Stepwise swaps in an antibody Fv against an Actinomyces NPCBM/NEW2 protein

The target is an NPCBM/NEW2 domain-containing protein from Actinomyces, possibly a single domain of it. The site spans strands and adjoining loops, mixing small aliphatic side chains with charged ones and accessible backbone.

Target sequence: MRRAQSASGGPTTKAAPGYLADLPAKSSSFSAAPVKIAGTSYPHALSYTSAGSSEGAGEWDLGGGYTRLTGTFGLSDETRDPSASFSLQILADSAPVATETISRGVSKSITLDLTGVKSLRIVLTPSGGASGAIAVLGDVKLS

Starting Fv: VH: QVQLQQSGTELVMPGASVKMSCKASGYTSTIYTMHWVKQRPGQGLEWIGSIKSYSGSTSHNEKFKGKATLTVDESSSTAYMQLSSLTSEDSAVYFCSRKEMQPPQETYWGQGTSVTVSS VL: DIVLTQSPAILSVSPGERVSFSCRASQNIDDNLHWYQQRTNESPRLIIKYASELASGIPSRFSGSGSGTDFTLSINSVESEDIADYYCQQNYEVVATFGGGTKLELK

Structure prediction before any mutation:
């Protein structure tokens, strides 16, 4: 069995808190704009509009500079299909740390300890044949 | 319910090394961070370092770099800490603490391993 | 490193009294402050996370407050099972630190 090689340390100085929508992504399928989820406005939102079965994804290099993620996830109020849904997956250093179903009219609040996490990935996969459904990462904040 | 069982008491000579274990049972996820904490007799808690179960990535208190080596064996759900070049200052109880990475991100503690470095 | 200073070192109380524990950080740590209880010969137990959030299974007589540099743990009516050492701990940085502890004892 190969023993994992340790890499000592991350940054000794914490990064300034910020919204994910305002941070440069390594890669992203998401659009930044204010969006409403279940009647509530999220001015620092990221969103993904379904096109068939294609997933939307974003990846950010965190460099170990954050300890906490908070955010609200749901479908935009502009989504017309009441049966629309997405699978949401949040990965920290490639490990799936949260998995949720996002559906019309319901918001999900997530809080995660990300201490020492170097890489963040968020994946949204449309369920069924929903067309033009809009999944929203509402005011996701790193601190 | 997660339970952490730590290895037994160690009586060792100065200059030796000791490797202690922390075995988990009752878990529903293998995605966690294991923390190690030192407590000398009658003293407070001191953070040693941590290791992520899935990547092997570690972080250390600067005081313990070179002193403590952290590893994980995922096949046995066991985390290890090796302390090297032991001195009387290393005589303490050592706790493991497992923080689940998936919500609600619960924290569990082992019962502690006592290490006594003689003479 | 972020230094956490707990005061007083010892609190002596009678059952039913309200008590407060102080923790001061050497720099702003927002709400990244957690409280642990350790009874004699036991492992530490998380009681408050993120300054004010009650941990799972912890009685409602415990509460936490504060942000920035000044933090308080309170027990609104001390019970005999609350006799323990109490530690604050920060995770504002990856390198965690503990305060020096406050011992709660009976008069």
């Amino acid at each position: 069995m190969r023993r994992a090689q340790s890499a000592s340390g991350g940054p000794t100085t914490k990064a300034a808190p910020g919204y994910l929508a305002d941070l440069p992504a390594k890669s992203s399928s998401f659009s930044a704009a204010p969006v409403k989820i279940a009647g509530t406005s999220y001015p620092h939102a990221l969103s993904y509009t379904s096109a068939g079965s294609s997933e939307g994804a974003g990846e950010w290099d965190l460099g170990g500079g954050y300890t906490r993620l908070t955010g609200t996830f749901g479908l935009s109020d502009e989504t017309r299909d009441p049966s629309a849904s997405f699978s949401l997956q949040i990965l920290a250093d490639s490990a799936p740390v949260a998995t949720e179903t996002i559906s019309r009219g319901v918001s999900k609040s997530i809080t995660l300890d990300l201490t020492g996490v170097k890489s963040l990935r968020i994946v949204l996969t449309p369920s069924g044949g929903a067309s033009g459904a809009i999944a929203v990462l509402g005011d996701v904040k790193l601190s | 319910q997660v339970q952490l069982q730590q290895s037994g008491t160690e009586l060792v000579m100065p200059g030796a090394s000791v490797k202690m274990s922390c075995k988990a049972s009752g878990y529903t996820s293998t995605i966690y961070t294991m923390h190690w904490v030192k407590q000398r007799p009658g003293q407070g808690l001191e953070w040693i370092g941590s290791i992520k179960s899935y990547s092997g990535s570690t972080s250390h208190n600067e005081k313990f770099k070179g002193k403590a080596t952290l590893t994980v064996d995922e096949s046995s759900s066991t985390a290890y800490m090796q302390l090297s070049s032991l001195t009387s200052e290393d005589s303490a109880v050592y706790f493991c603490s497992r923080k689940e990475m998936q919500p609600p991100q619960e924290t569990y503690w082992g019962q502690g391993t006592s290490v006594t470095v003689s003479s | 490193d972020i230094v956490l200073t707990q005061s007083p070192a010892i609190l002596s109380v009678s059952p039913g009294e309200r008590v407060s524990f102080s923790c001061r950080a050497s720099q702003n740590i927002d709400d990244n402050l957690h409280w642990y209880q350790q009874r004699t010969n036991e492992s530490p137990r998380l009681i408050i996370k993120y300054a004010s959030e009650l941990a799972s299974g912890i009685p409602s007589r415990f509460s936490g407050s504060g942000s920035g540099t000044d933090f308080t743990l309170s027990i609104n009516s001390v019970e005999s099972e609350d006799i323990a050492d109490y530690y604050c701990q920060q995770n504002y940085e990856v390198v965690a630190t503990f305060g020096g502890g406050t011992k709660l004892e009976l008069k």

Binder residues are marked HC (heavy chain) or LC (light chain), and unmarked residues belong to the target. Numbering is sequential along each chain rather than by an antibody scheme. The starting heavy chain covers Ala95 to Val97 and Leu112 to Val117, while the light chain reaches Lys14, Arg68, Asp113 and Thr115. All structures and binding outcomes here are computed predictions, with no measurements behind them.

Step 1. HC Y54N replaces a CDR-H2 tyrosine that rests against Asp93 and Ala95. Predicted affinity is far lower than for the starting design, which is retained. The variant cannot be placed reliably on the target, so its contacts are unknown. A short polar amide is probably a poor partner for the methyl group of Ala95.

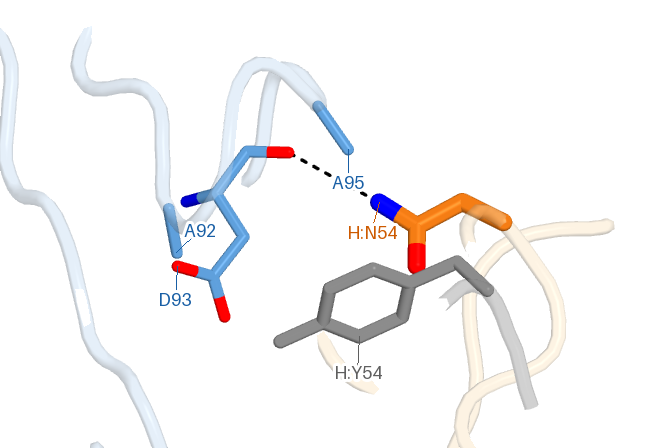
HC Y54N beside target Ala92, Asp93 and Ala95, with the old side chain gray, the new one orange and target residues blue. Only one of the repeated predictions is pictured each time, with dashes for its possible hydrogen bonds; the description keeps to bonds found in a majority of the models.

Step 2. HC Q102E puts a charge on a CDR-H3 residue that contacts Val97 and hydrogen-bonds to the Pro96 backbone. The modelled interaction gets weaker, and the swap is dropped. The glutamate only grazes Val97, Ala98, Thr111 and Leu112, and HC Ile31 slips from Ala95 and Pro96 to Val97. A carboxylate cannot donate a hydrogen bond and likely suits this largely nonpolar patch poorly.

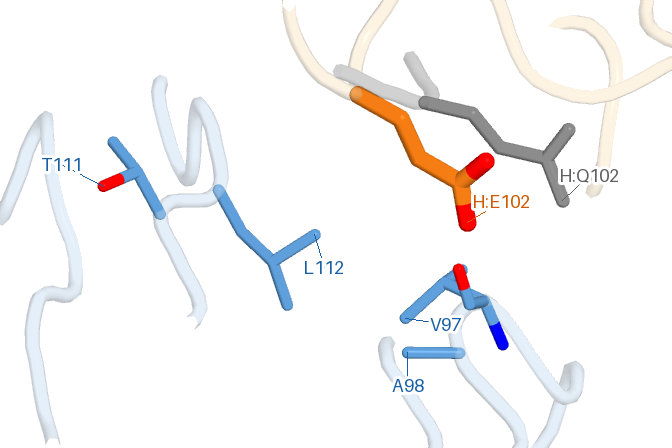
HC Q102E near target Val97, Ala98, Thr111 and Leu112, with the old binder laid onto the new pose.

Step 3. HC S57F is paired with LC D31L. The CDR-H2 serine has no lasting target contact, while the CDR-L1 aspartate forms a salt bridge with Arg68. The pair gives far lower predicted affinity and is discarded. No dependable structure emerges. Leucine cannot keep the salt bridge, a plausible cost, although this step does not separate the swaps.

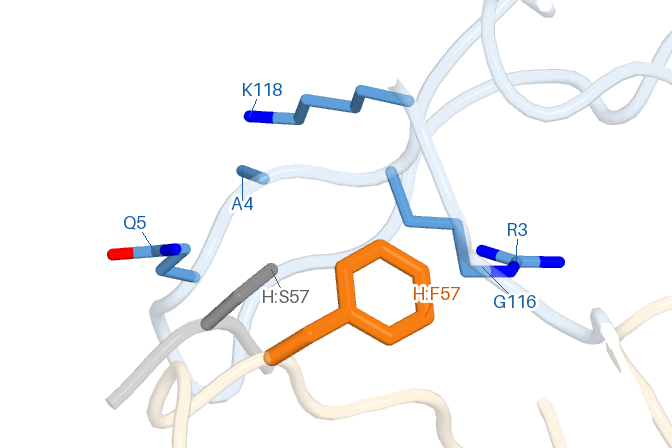
HC S57F with target Gln5, Gly116 and Lys118.

Step 4. HC T58R and LC N32L alter a CDR-H2 threonine that brushes Gly9 and a CDR-L1 asparagine that brushes Lys14 and Thr67. The modelled interaction gets much weaker, so neither is kept. The binding arrangement is uncertain, and the faint original contacts do not explain so large a loss.

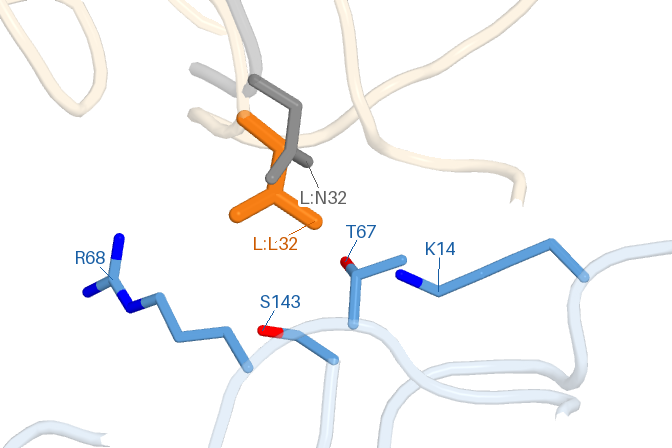
LC N32L among target Lys14, Thr67, Arg68 and Ser143.

Step 5. HC S59T changes a CDR-H2 serine at the fringe of Gly9, and LC E93S changes a CDR-L3 glutamate with no steady partner. Predicted affinity is about the same, and the starting design stays. The threonine makes no persistent contact and the new serine only skims Pro11 and Thr115, suggesting that both are peripheral.

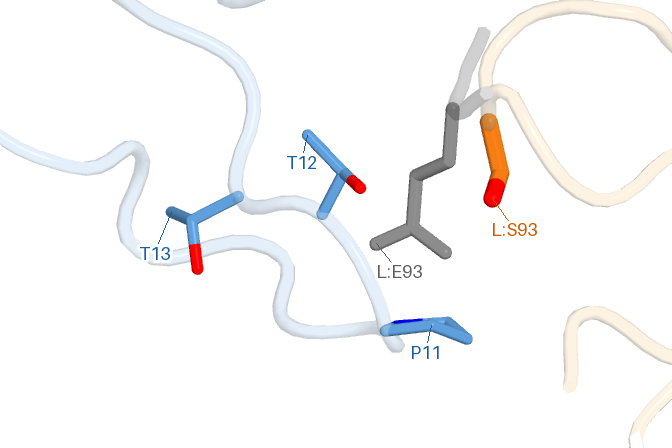
LC E93S near target Pro11, Thr12 and Thr13.

Step 6. HC Y54H changes the ring lying on Asp93 and Ala95, while LC D31Q neutralizes the partner of Arg68. Predicted affinity is lower, and both are dropped. The binder shifts, with histidine touching only Ala95, glutamine disengaged and LC Glu53 now pairing with Arg68. The more polar ring, the loss of the original salt bridge, or both may be responsible.

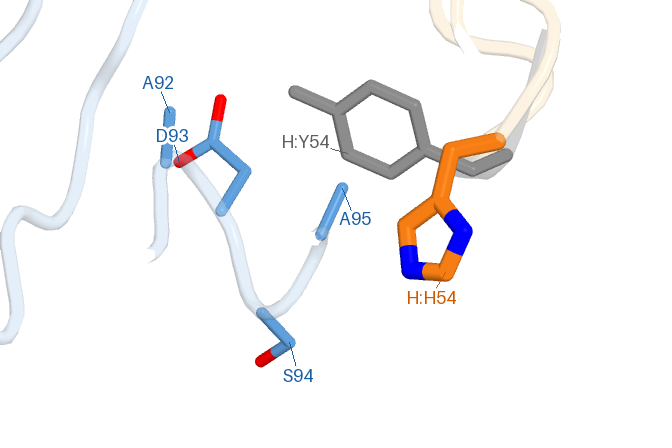
HC Y54H beside target Ala92, Asp93, Ser94 and Ala95.

Step 7. HC Q102Y puts an aromatic ring in place of the glutamine that meets Val97 and the Pro96 backbone. The modelled interaction gets stronger, making this the best design so far. In a shifted pose, tyrosine lies against Ala98, Ile110, Thr111 and Leu112 and hydrogen-bonds to Glu100. HC Met101 gains contact with Leu112 and a backbone-to-backbone hydrogen bond with Asp113, while HC Ile31 moves from Ala95 and Pro96 to Val97. Tyrosine probably suits the site because its ring covers nonpolar strand surface while its hydroxyl reaches a carboxylate.

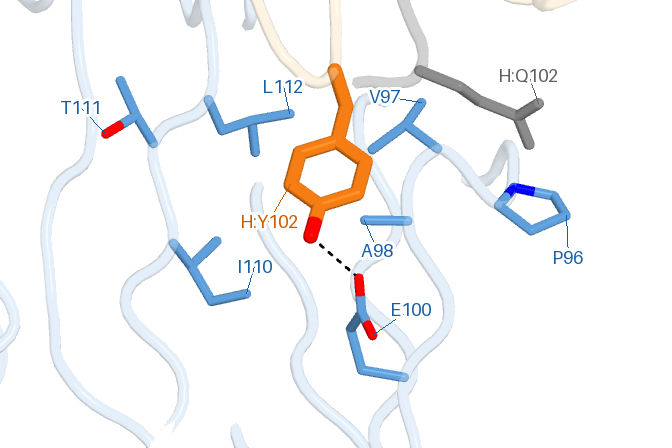
HC Q102Y with target Pro96, Ala98, Glu100, Ile110 and Leu112.

Step 8. HC Y54V and LC Y92Q replace tyrosines that contact Ala95 and, from CDR-L3, Lys14. Little changes in predicted affinity, and the pair is not adopted. Valine still meets Ala95 and glutamine still meets Lys14, while hydrogen bonds appear elsewhere to Asp113 and Thr115. Neither position seems to require a ring, though opposing effects could cancel.

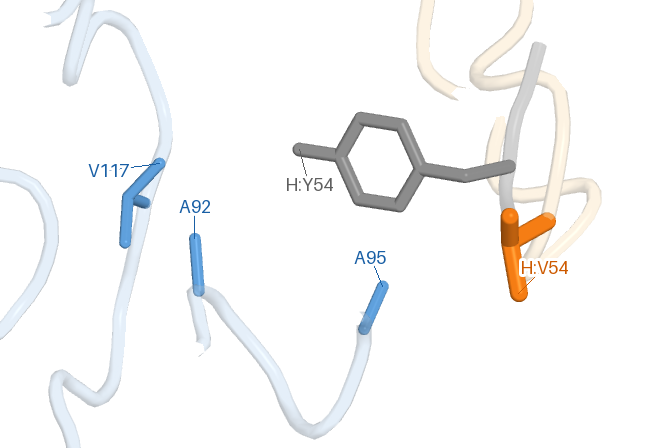
HC Y54V near target Ala92, Ala95 and Val117.

Step 9. HC Y54F and HC Y102F remove the hydroxyls from the tyrosine on Ala95 and the tyrosine bonded to Glu100. The result is a far weaker modelled interaction, and both tyrosines stay. HC Phe54 contacts Ala95 and Val97, but HC Phe102 retains only Ala98 and Leu112, and HC Pro104 leaves Thr111 and Leu112. The missing Glu100 bond is a likely cause, though this pair alone cannot establish it.

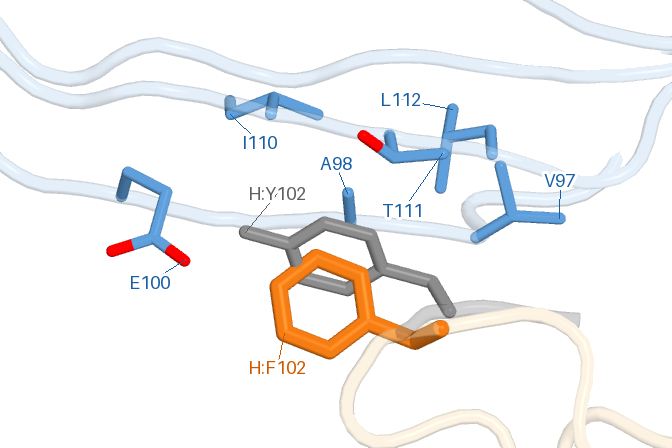
HC Y102F with target Ala98, Glu100, Ile110 and Leu112.

Step 10. LC N32D makes an acid of the asparagine that now touches and hydrogen-bonds to Thr67. Predicted affinity holds roughly level, and the swap is set aside. Aspartate preserves the hydrogen bond but forms no salt bridge with nearby Lys14, which may be why the charge adds nothing.

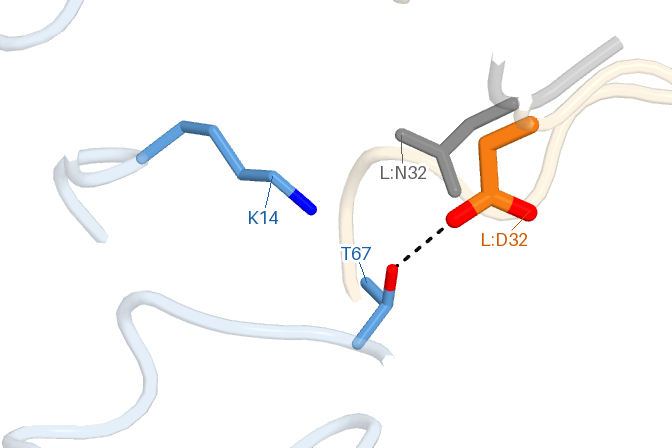
LC N32D beside target Lys14 and Thr67.

Step 11. HC I31F enlarges the CDR-H1 residue resting on Val97. Predicted affinity is higher, and the swap joins HC Q102Y in the best design so far. Phenylalanine spans Ala95, Pro96 and Val97, recovering surface vacated in step 7. Its broad face likely covers this nonpolar stretch more fully, outweighing some lost packing by HC Met101.

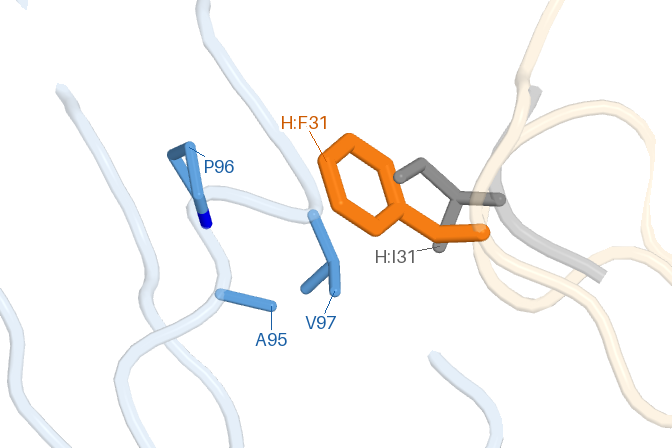
HC I31F against target Ala95, Pro96 and Val97.

Step 12. HC K52L replaces a CDR-H2 lysine that lies on Gly116 and hydrogen-bonds to the Thr115 backbone, and LC E93N replaces the unengaged glutamate. Together they make the modelled interaction stronger and are carried forward. Leucine keeps the Gly116 contact, and asparagine lightly meets Thr12, Thr67 and Thr115. HC Lys99 gains a salt bridge with Asp113, and the LC Tyr92 backbone bonds to Lys14. LC Asn32 switches its hydrogen bond from Thr67 to Arg68, which LC Glu53 releases. The gain may come from this polar rearrangement and cannot be assigned to either swap.

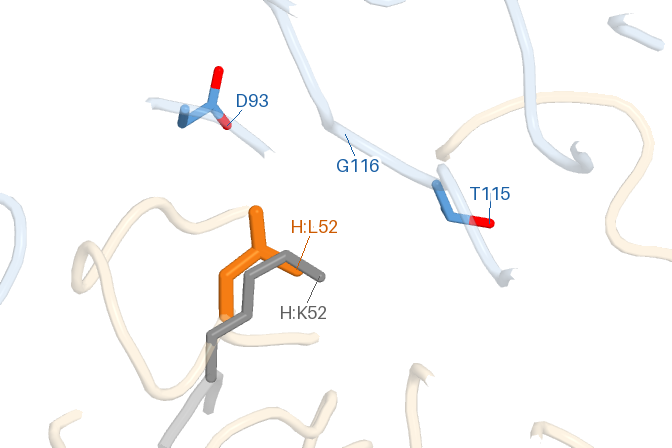
HC K52L near target Asp93, Thr115 and Gly116.

Step 13. HC Y54F is tried alone, on a tyrosine that now contacts Ala92, Asp93 and Ala95 and hydrogen-bonds to Asp93. Predicted affinity is essentially unchanged, so tyrosine remains. Phenylalanine keeps both alanines, suggesting that nonpolar contact matters more here than the hydroxyl. This points to HC Y102F as the cost in step 9, although the surrounding design has since changed.

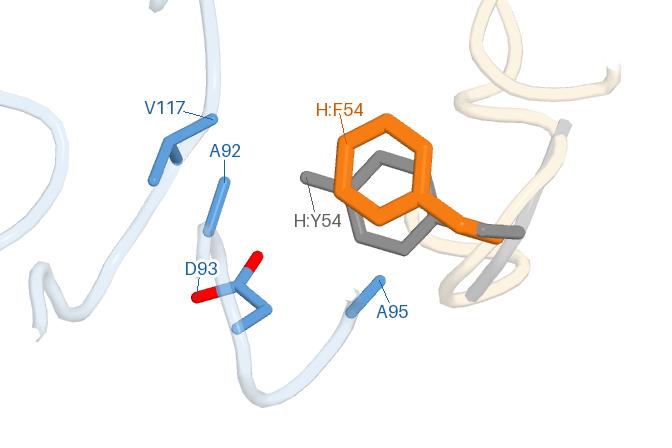
HC Y54F with target Ala92, Asp93, Ala95 and Val117.

Step 14. HC S57F enlarges the noncontacting serine, and HC P104L replaces the CDR-H3 proline on Thr111 and Leu112. The modelled interaction is about as strong as before, and neither is adopted. Phenylalanine reaches Gly116 while leucine loses steady contact, so gains and losses may balance. Tolerance of HC S57F here makes LC D31L the likelier cause in step 3.

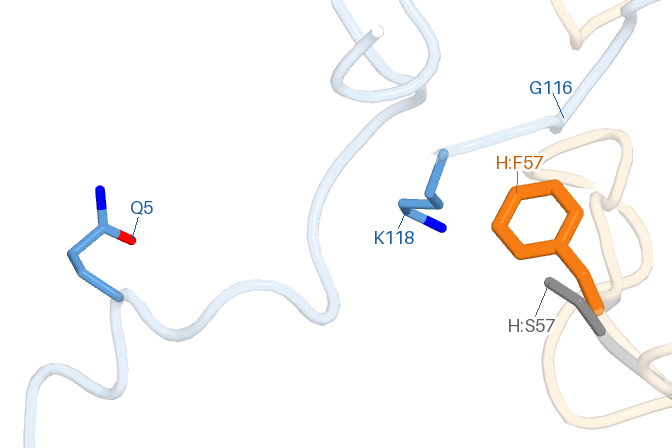
HC S57F beside target Gln5, Gly116 and Lys118.

Step 15. LC N91T changes a CDR-L3 asparagine that now only skims Thr67 and Thr115. With predicted affinity about equal, the best design so far stands. Threonine makes only glancing contact with Thr67, so this side chain probably contributes little in the current pose.

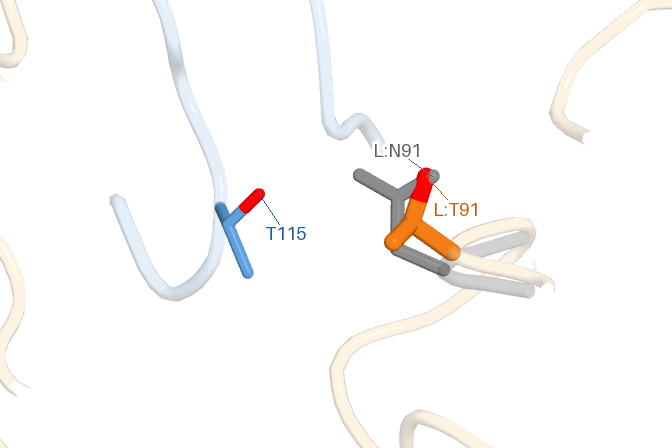
LC N91T near target Thr115.

Step 16. HC M101V and HC P103D flank HC Tyr102. The methionine contacts Val97 and pairs its backbone with that of Asp113, while the proline grazes Thr111. Predicted affinity is higher, and both are kept. Valine preserves the methionine's contacts and adds Leu112, and aspartate forms a backbone-to-backbone hydrogen bond with Thr111, though HC Tyr54 loses Asp93. Valine favors an extended chain and replacing proline frees a backbone NH, so either or both may help the loop pair with the target strand.

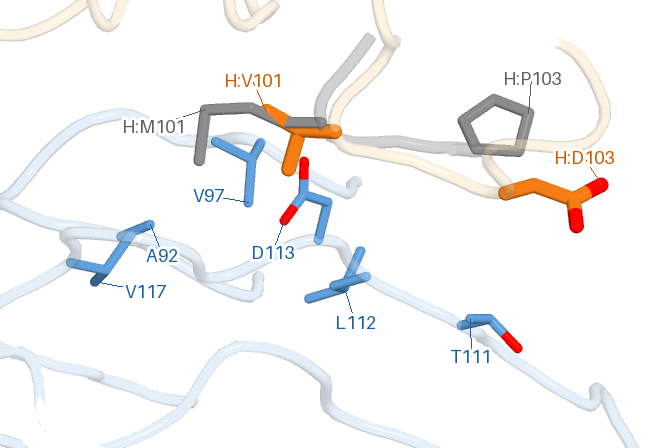
HC M101V and HC P103D with target Val97, Thr111, Leu112 and Asp113.

Step 17. HC T33I changes a CDR-H1 threonine that brushes Asp113, and HC V101P replaces the valine that meets Val97, Leu112 and the Asp113 backbone. The modelled interaction gets far weaker, and the pair is rejected. Isoleucine only grazes Asp113 and Thr115. Proline keeps a backbone bond with Asp113 but leaves Val97 and Leu112, and the bond between HC Asp103 and Thr111 disappears. Proline may distort the strand pairing, though a cost from isoleucine is not excluded.

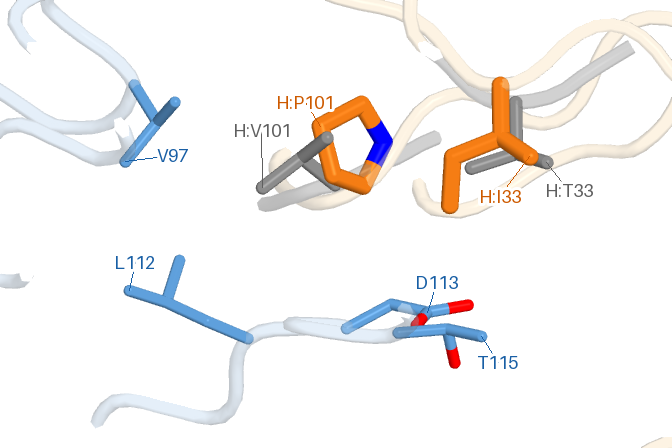
HC V101P and HC T33I with target Val97, Leu112, Asp113 and Thr115.

The overall best design comes from step 16 and carries HC I31F, HC K52L, HC M101V, HC Q102Y, HC P103D and LC E93N. Its predicted affinity is far higher than at the start, and its interface is modelled with confidence.

Final Fv: VH: QVQLQQSGTELVMPGASVKMSCKASGYTSTFYTMHWVKQRPGQGLEWIGSILSYSGSTSHNEKFKGKATLTVDESSSTAYMQLSSLTSEDSAVYFCSRKEVYDPQETYWGQGTSVTVSS VL: DIVLTQSPAILSVSPGERVSFSCRASQNIDDNLHWYQQRTNESPRLIIKYASELASGIPSRFSGSGSGTDFTLSINSVESEDIADYYCQQNYNVVATFGGGTKLELK

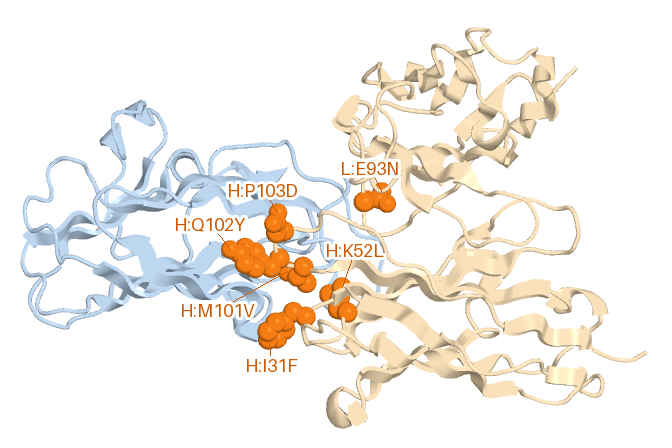
The final complex, with the target pale blue, the binder pale orange and side chains that differ from the start as orange spheres.

The predictions favor a CDR-H3 that pairs its backbone with Thr111 and Asp113 while covering the neighboring nonpolar surface. Tyrosine is preferred at HC 102, with its ring on Ala98, Ile110 and Leu112 and its hydroxyl toward Glu100. Valine at HC 101 and aspartate at HC 103 are favored as a pair. Around this core, the models prefer a broad aromatic at HC 31 over Ala95 to Val97, and a side chain with a nonpolar surface, not necessarily a ring, at HC 54 against Ala95. Leucine at HC 52 on Gly116 is favored together with neutral asparagine at LC 93. An acid at LC 31 facing Arg68 appears worth keeping, though that evidence comes from paired swaps.

The predictions argue against glutamate at HC 102, asparagine at HC 54 and, less directly, phenylalanine at HC 102. They also disfavor HC V101P with HC T33I, and HC T58R with LC N32L. Conservative polar swaps at LC 32 and LC 91 bring no clear predicted gain.